Variants of a minibinder against a Paenibacillus HPr domain-containing protein

The target was an HPr domain-containing protein from Paenibacillus: MERLTIAVHVPLGFHARPVSRWVSLAQTFQSHITVTFRDKTVDGKSALGLMALAVPGGAELEVCASGPDEQEALAALAGLASRSFST

The starting binder was: SIADIGAAIVKRRVRGIKKIGRRAERLLRKYGGHPNPALVRRLRQFVSNSRIALKYFADADEKEYVIVRAIYLEARSRLRSLLREFGEPV

All structures and effects came from comparing computational predictions, and none was measured.

The first mutant changed binder Tyr56 to Arg and Glu74 to Asp. Tyr56 had rested on target Met51, while Glu74 had hydrogen-bonded to target Ser46 and the backbone of Ala47 and Leu48. The pair was predicted to improve binding greatly, and this mutant became the template. Arg56 hydrogen-bonded to the target backbone at Phe14 and Met51, Asp74 kept the Ser46 and Leu48 bonds, and binder Arg78 gained a salt bridge to target Asp43. The added polar contacts probably helped, though neither change was tested alone.

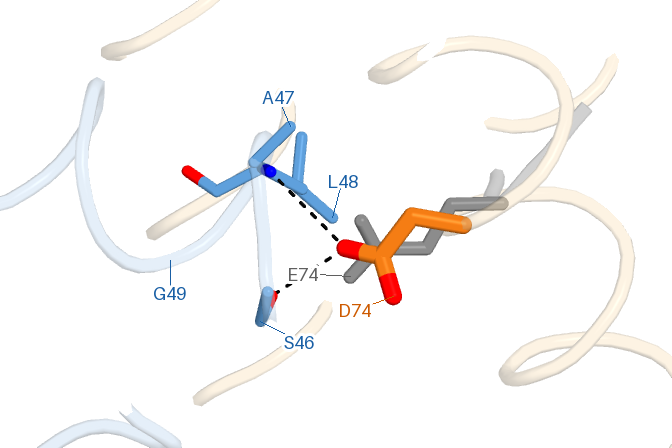
Glu74 to Asp, with the old side chain gray, the new one orange, and target Ser46, Ala47, Leu48 and Gly49 blue. Only one of the repeated predictions is pictured each time, with dashes for its possible hydrogen bonds; some don't hold up in repeat predictions, and the text doesn't count them.

Next came Gln45 to Leu, Ile71 to Leu and Asp74 to Asn. On the target, Gln45 had bonded to the Thr41 backbone, Ile71 had touched Ala47, Leu48 and Met51, and Asp74 had held Ser46 and Leu48. The predicted effect was strongly negative. Leu45 lost its bond, Leu71 moved to target Ala16 and Ser20, and Asn74 left Ser46. A neutral amide may suit that hydroxyl and the nearby backbone NH groups less well than a carboxylate.

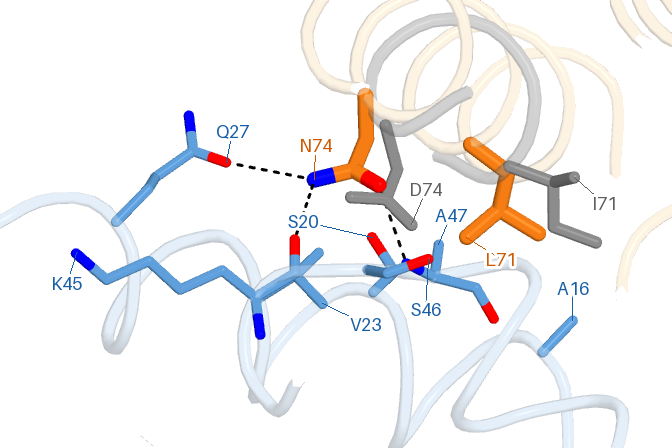
Asp74 to Asn and Ile71 to Leu near target Ala16, Ser20 and Ala47, with the old binder overlaid on the new pose.

Gln45 to Leu was also combined with Ile67 to Phe and Ala70 to Tyr. Ile67 had lain against target Ala16, Val19 and Ser20, and Ala70 had grazed target Ala47. Predicted binding was greatly impaired. The binder shifted, with Phe67 on target Ala16 and Met51 and Tyr70 on Ala47, and its Asn49 lost target Lys40, Leu48 and Ala52. Two added rings may have been too bulky for the original fit.

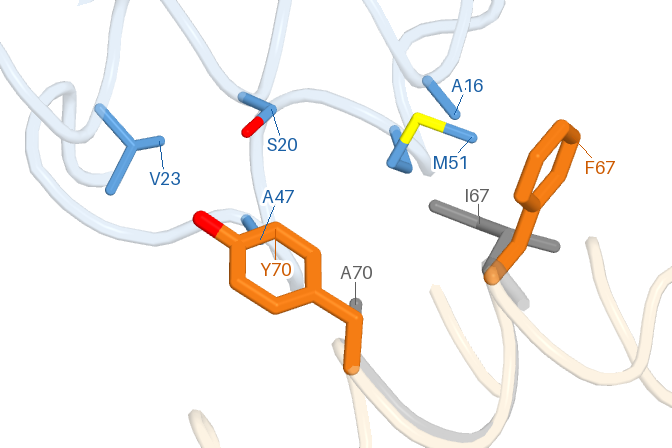
Ile67 to Phe and Ala70 to Tyr beside target Ala16, Ala47 and Met51.

Another mutant carried Arg56 to Ser, Phe57 to Ile and Asp74 to His. Arg56 and Asp74 had both bonded to the target backbone, whereas Phe57 had only brushed target Met51. These changes were predicted to impair binding severely. The binder could not be placed reliably, perhaps because two polar anchors were removed together.

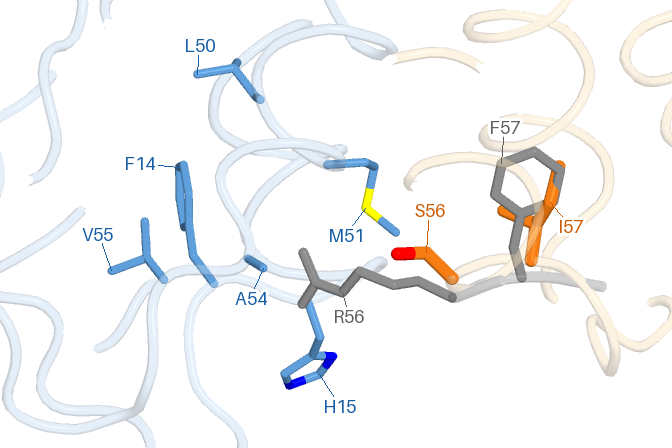
Arg56 to Ser and Phe57 to Ile, overlaid on the template pose near target Phe14 and Met51.

Gly6 to Ile, Ala53 to Val, Arg56 to Gln and Ala70 to Met followed. Gly6 had no stable target contact and the alanines only marginal ones, while Arg56 had bonded to target Phe14 and Met51. The effect on predicted binding was large and negative. No dependable complex emerged, so contacts could not identify the cause.

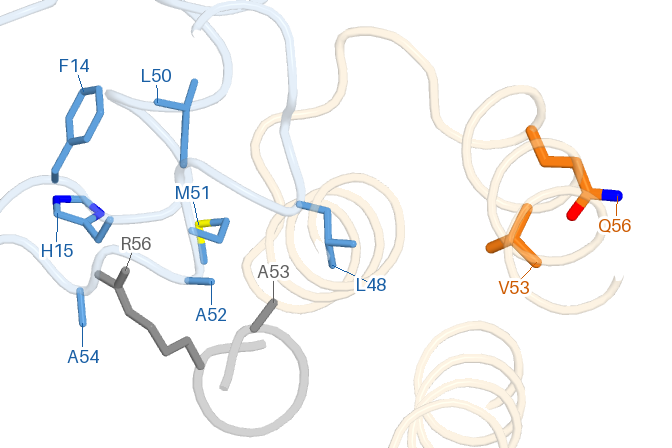
Arg56 to Gln and Ala53 to Val, overlaid on the template pose near target Phe14, Leu48 and Met51.

The next changes were Asn49 to Tyr, Arg56 to Phe and Val66 to Gln. Asn49 had bonded to target Lys40 and touched Leu48 and Ala52, and Val66 had scarcely reached target Ser20. This set was predicted to impair binding. Tyr49 lay on target Val42, Leu48 and Ala52, and Phe56 on Met51, but both positions lost their hydrogen bonds, which nonpolar contact apparently did not replace.

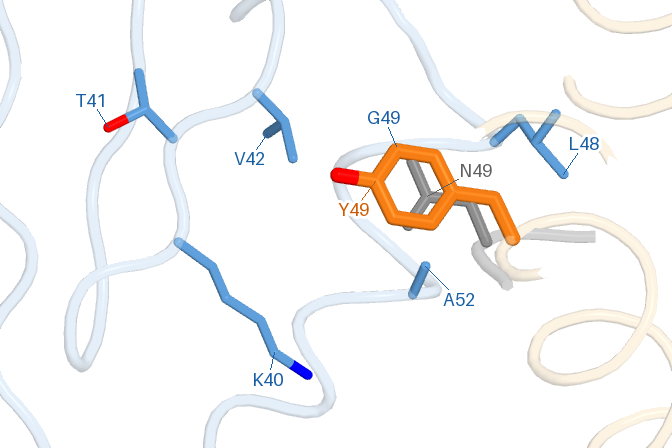
Asn49 to Tyr among target Lys40, Val42, Leu48 and Ala52.

Ser50 to Met, Ala53 to Phe and Ile67 to Phe were made together. Ser50 and Ala53 had only skimmed the target around Leu48, while Ile67 had covered target Ala16, Val19 and Ser20. The predicted effect was positive, and all three entered the template. Met50 reached Leu48, and both new rings met target Met51. Fuller coverage of this nonpolar patch may have outweighed the loss of hydrogen bonds from binder Gln45 and Asn49.

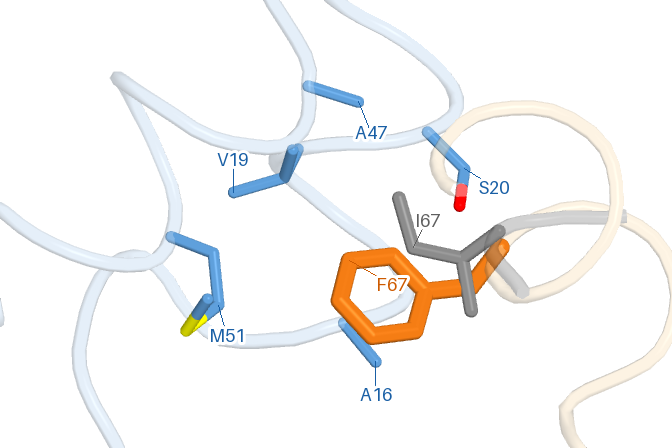
Ile67 to Phe against target Ala16, Val19, Ser20 and Met51.

The new template received Arg56 to Lys, Phe67 to Ala and Arg78 to Pro. Arg56 by now simply rested on target Met51, as did Phe67, and Arg78 engaged target Asp43 and Ser46. Binding was predicted to be much impaired, and the binder's position was uncertain. Proline cannot form the salt bridge and may have distorted the third helix, while alanine offers little packing surface.

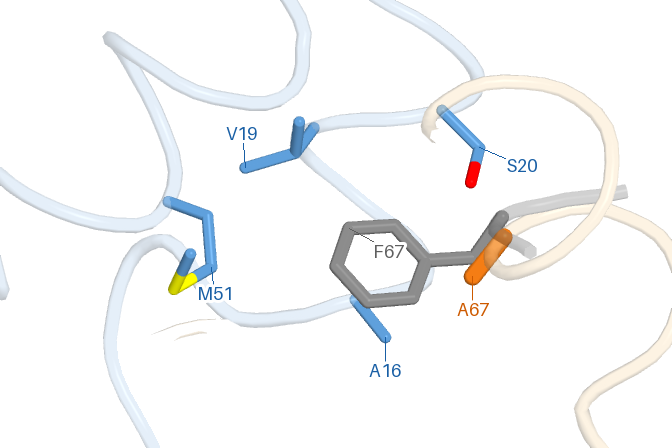
Phe67 to Ala, overlaid on the template pose by target Ala16, Val19, Ser20 and Met51.

Phe46 to Leu, Phe53 to Val and Arg56 to Ile altered residues lying on target Leu48 (the first) and Met51 (the other two). A strongly negative effect was predicted. Val53 and Ile56 still touched Met51, but Leu46 hardly reached Leu48, suggesting that the smaller side chain left it poorly covered.

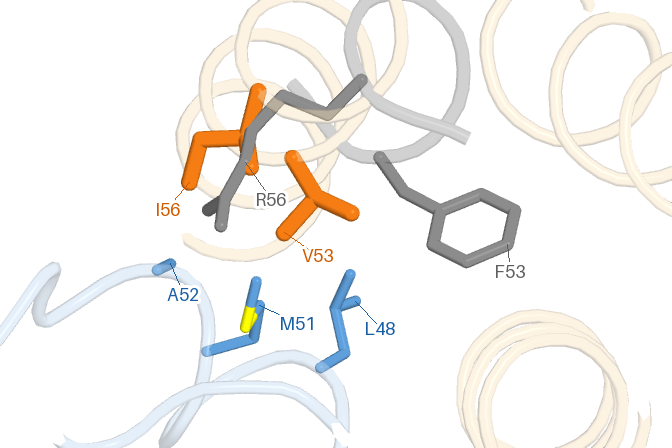
Phe53 to Val and Arg56 to Ile beside target Leu48, Met51 and Ala52.

A further mutant combined Phe46 to Arg, Asn49 to Gln, Val66 to Gln and Asp74 to Asn. Phe46, Asn49 and Asp74 had all contacted target Leu48, with Val66 at the rim near target Ser20. The combination was predicted to impair binding greatly and gave no trustworthy placement. A charge beside Leu48 and the loss of the carboxylate were both plausible causes.

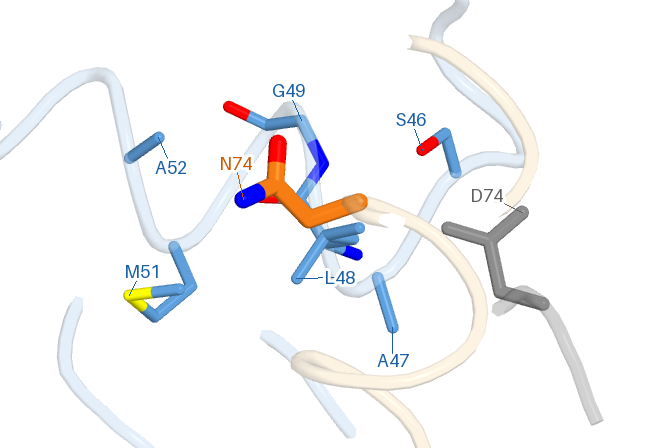
Asp74 to Asn, overlaid on the template pose at target Ser46, Ala47 and Leu48.

Met50 to Ser and Phe53 to Val replaced side chains that had leaned on target Leu48 and Met51, respectively. Here the predicted effect was negative. Ser50 made little contact, although Val53 touched target Leu48, Met51 and Ala52. The smaller pair probably filled the space less completely.

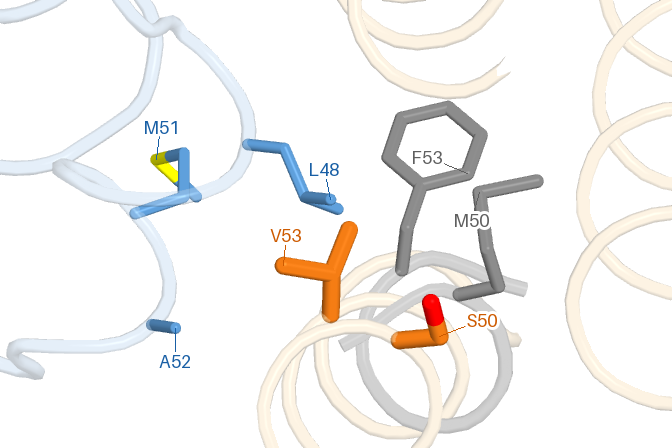
Phe53 to Val and Met50 to Ser near target Leu48, Met51 and Ala52.

Ala58 to Glu was paired with Phe67 to Ile. Ala58, in a loop, had no lasting target contact, while Phe67 had touched target Ala16, Val19 and Met51 and made a backbone hydrogen bond with Ser20. Predicted binding was sharply impaired. Glu58 stayed off the target, and Ile67 kept the packing without that bond. Binder Asp74 also lost its bond to target Ala47, but such modest differences did not readily explain so large an effect.

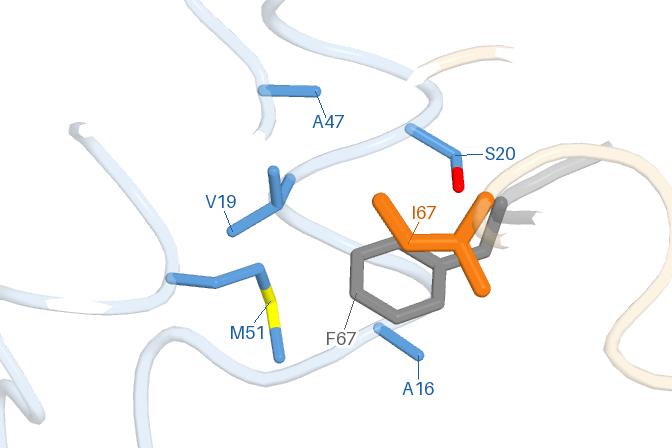
Phe67 to Ile beside target Ala16, Val19, Ser20 and Met51.

Phe67 to Ile recurred with Ile5 to Asp, at a first-helix position with no regular target contact. The predicted effect was again strongly negative. Ile67 touched target Ala16 and Met51 but not Val19, and Asp5 found no partner on the target. The new charge might have disturbed the binder's own fold, though the contacts did not establish this.

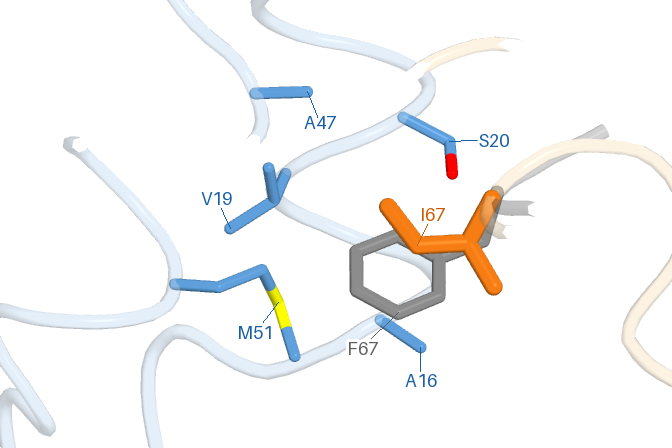
Phe67 to Ile with target Ala16, Val19 and Met51.

Ile52 to Asn, Phe67 to Asp and Ile71 to His were then introduced. Ile52 and Phe67 had shared target Met51, and Ile71 had sat on target Ala47 and Leu48. These were predicted to impair binding severely, and no reliable arrangement was found. Polar groups probably suited this nonpolar surface poorly, since burying them strips away water without supplying new partners.

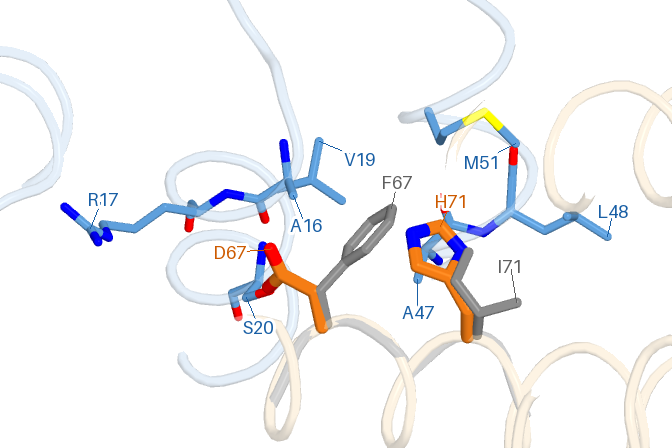
Phe67 to Asp and Ile71 to His, overlaid on the template pose near target Ala16, Ala47, Leu48 and Met51.

Val66 to Tyr, Phe67 to Tyr and Ala70 to Phe came next. Of the original residues, only Phe67 had made substantial target contact. The predicted effect was negative and large. Tyr66 remained peripheral, Tyr67 lost target Met51, and Phe70 spread over target Ser20, Val23, Ser24 and Gln27. The hydroxyl at 67 or a rigid ring at 70 may have fitted badly despite the added contact.

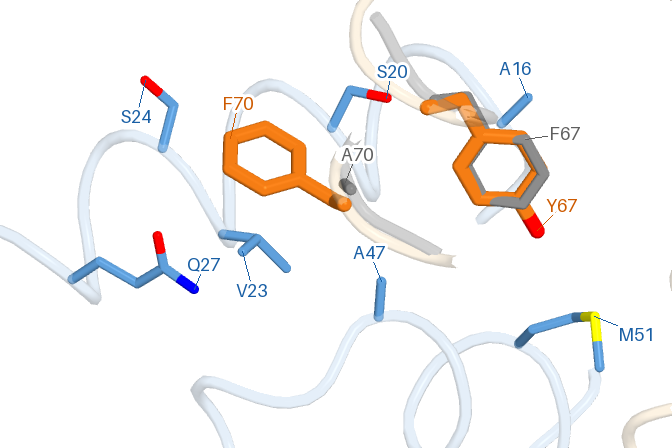
Phe67 to Tyr and Ala70 to Phe along target Ala16, Ser20, Val23, Ser24 and Gln27.

Another mutant joined Phe67 to Ile with Ile71 to Val and Arg78 to Glu. The first two positions had supplied nonpolar packing, and Arg78 had paired with target Asp43 and Ser46. Binding was predicted to be impaired. Ile67 and Val71 retained their packing partners, whereas Glu78 made no stable contact, making the lost salt bridge and repulsion from Asp43 a likely explanation.

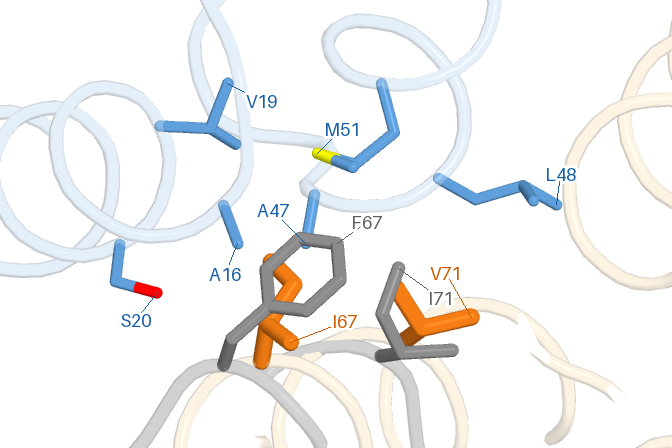
Phe67 to Ile and Ile71 to Val against target Ala16, Val19, Ala47, Leu48 and Met51.

Phe53 to Val was also tried with Val66 to Ser. Phe53 had covered target Met51, and Val66 had grazed target Ser20. A negative effect was predicted. Val53 touched only target Leu48, and Ser66 remained marginal. Every mutant containing Val53 had fared worse, consistent with a preference for the ring, although the change was never isolated.

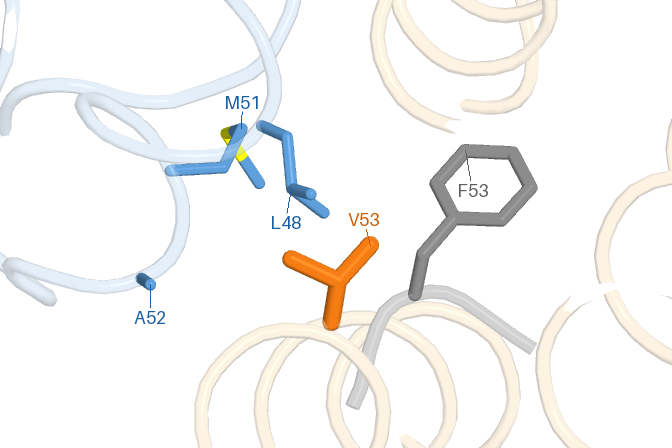
Phe53 to Val near target Leu48, Met51 and Ala52.

Met50 to Ser, Phe67 to Ile, Ala70 to Met and Ile71 to Val were then combined. On the target, Met50 and Ile71 had touched Leu48, Phe67 had covered Ala16, Val19 and Met51, and Ala70 had just reached Ala47. This mutant was predicted to improve binding and became the template. Met70 settled on target Ser20, Ile67 and Val71 preserved the packing, and binder Gln45 and Asn49 regained their bonds to target Thr41 and Lys40. The flexible methionine may have fitted well beside smaller neighbors. Each change had also appeared in a poorer mutant, so the benefit seemed to depend on context.

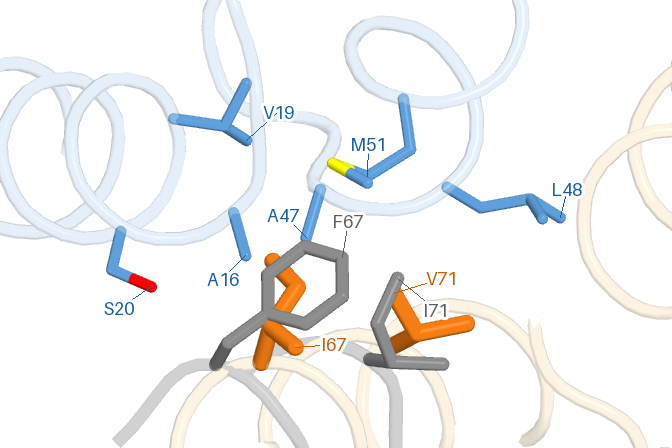
Phe67 to Ile and Ile71 to Val beside target Ala16, Ser20, Ala47, Leu48 and Met51.

That mutant was the best overall, with a confidently modelled interface and far better predicted binding than the start: SIADIGAAIVKRRVRGIKKIGRRAERLLRKYGGHPNPALVRRLRQFVSNSRIFLKRFADADEKEYVIVRMVYLDARSRLRSLLREFGEPV

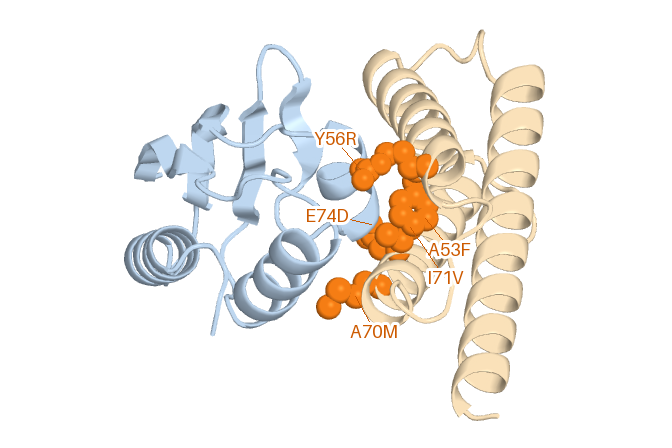
The final complex, with the target pale blue, the binder pale orange and side chains that differ from the start as orange spheres.

Overall, the predictions favored nonpolar cover for target Leu48, Met51 and their neighbors, supplied by binder Phe46, Ile52, Phe53 and Phe57, with Ile or Val at 71. Near target Ala16, Val19 and Ser20, binder position 67 accepted Ile or Phe depending on context, and the best design paired Ile67 with Met70. The favored polar contacts were binder Asp74 at target Ser46 and the adjoining backbone, Arg78 opposite target Asp43, and the Gln45 and Asn49 amides at target Thr41 and Lys40. Arg56 was retained and every mutant replacing it fared worse, although it was not among the final contacts. Because changes always came in groups, what to avoid remained an inference: polar residues on the nonpolar patch, smaller side chains in place of Phe46 or Phe53, aromatic rings at 70, and loss of the negative charge at 74 or the positive charge at 78.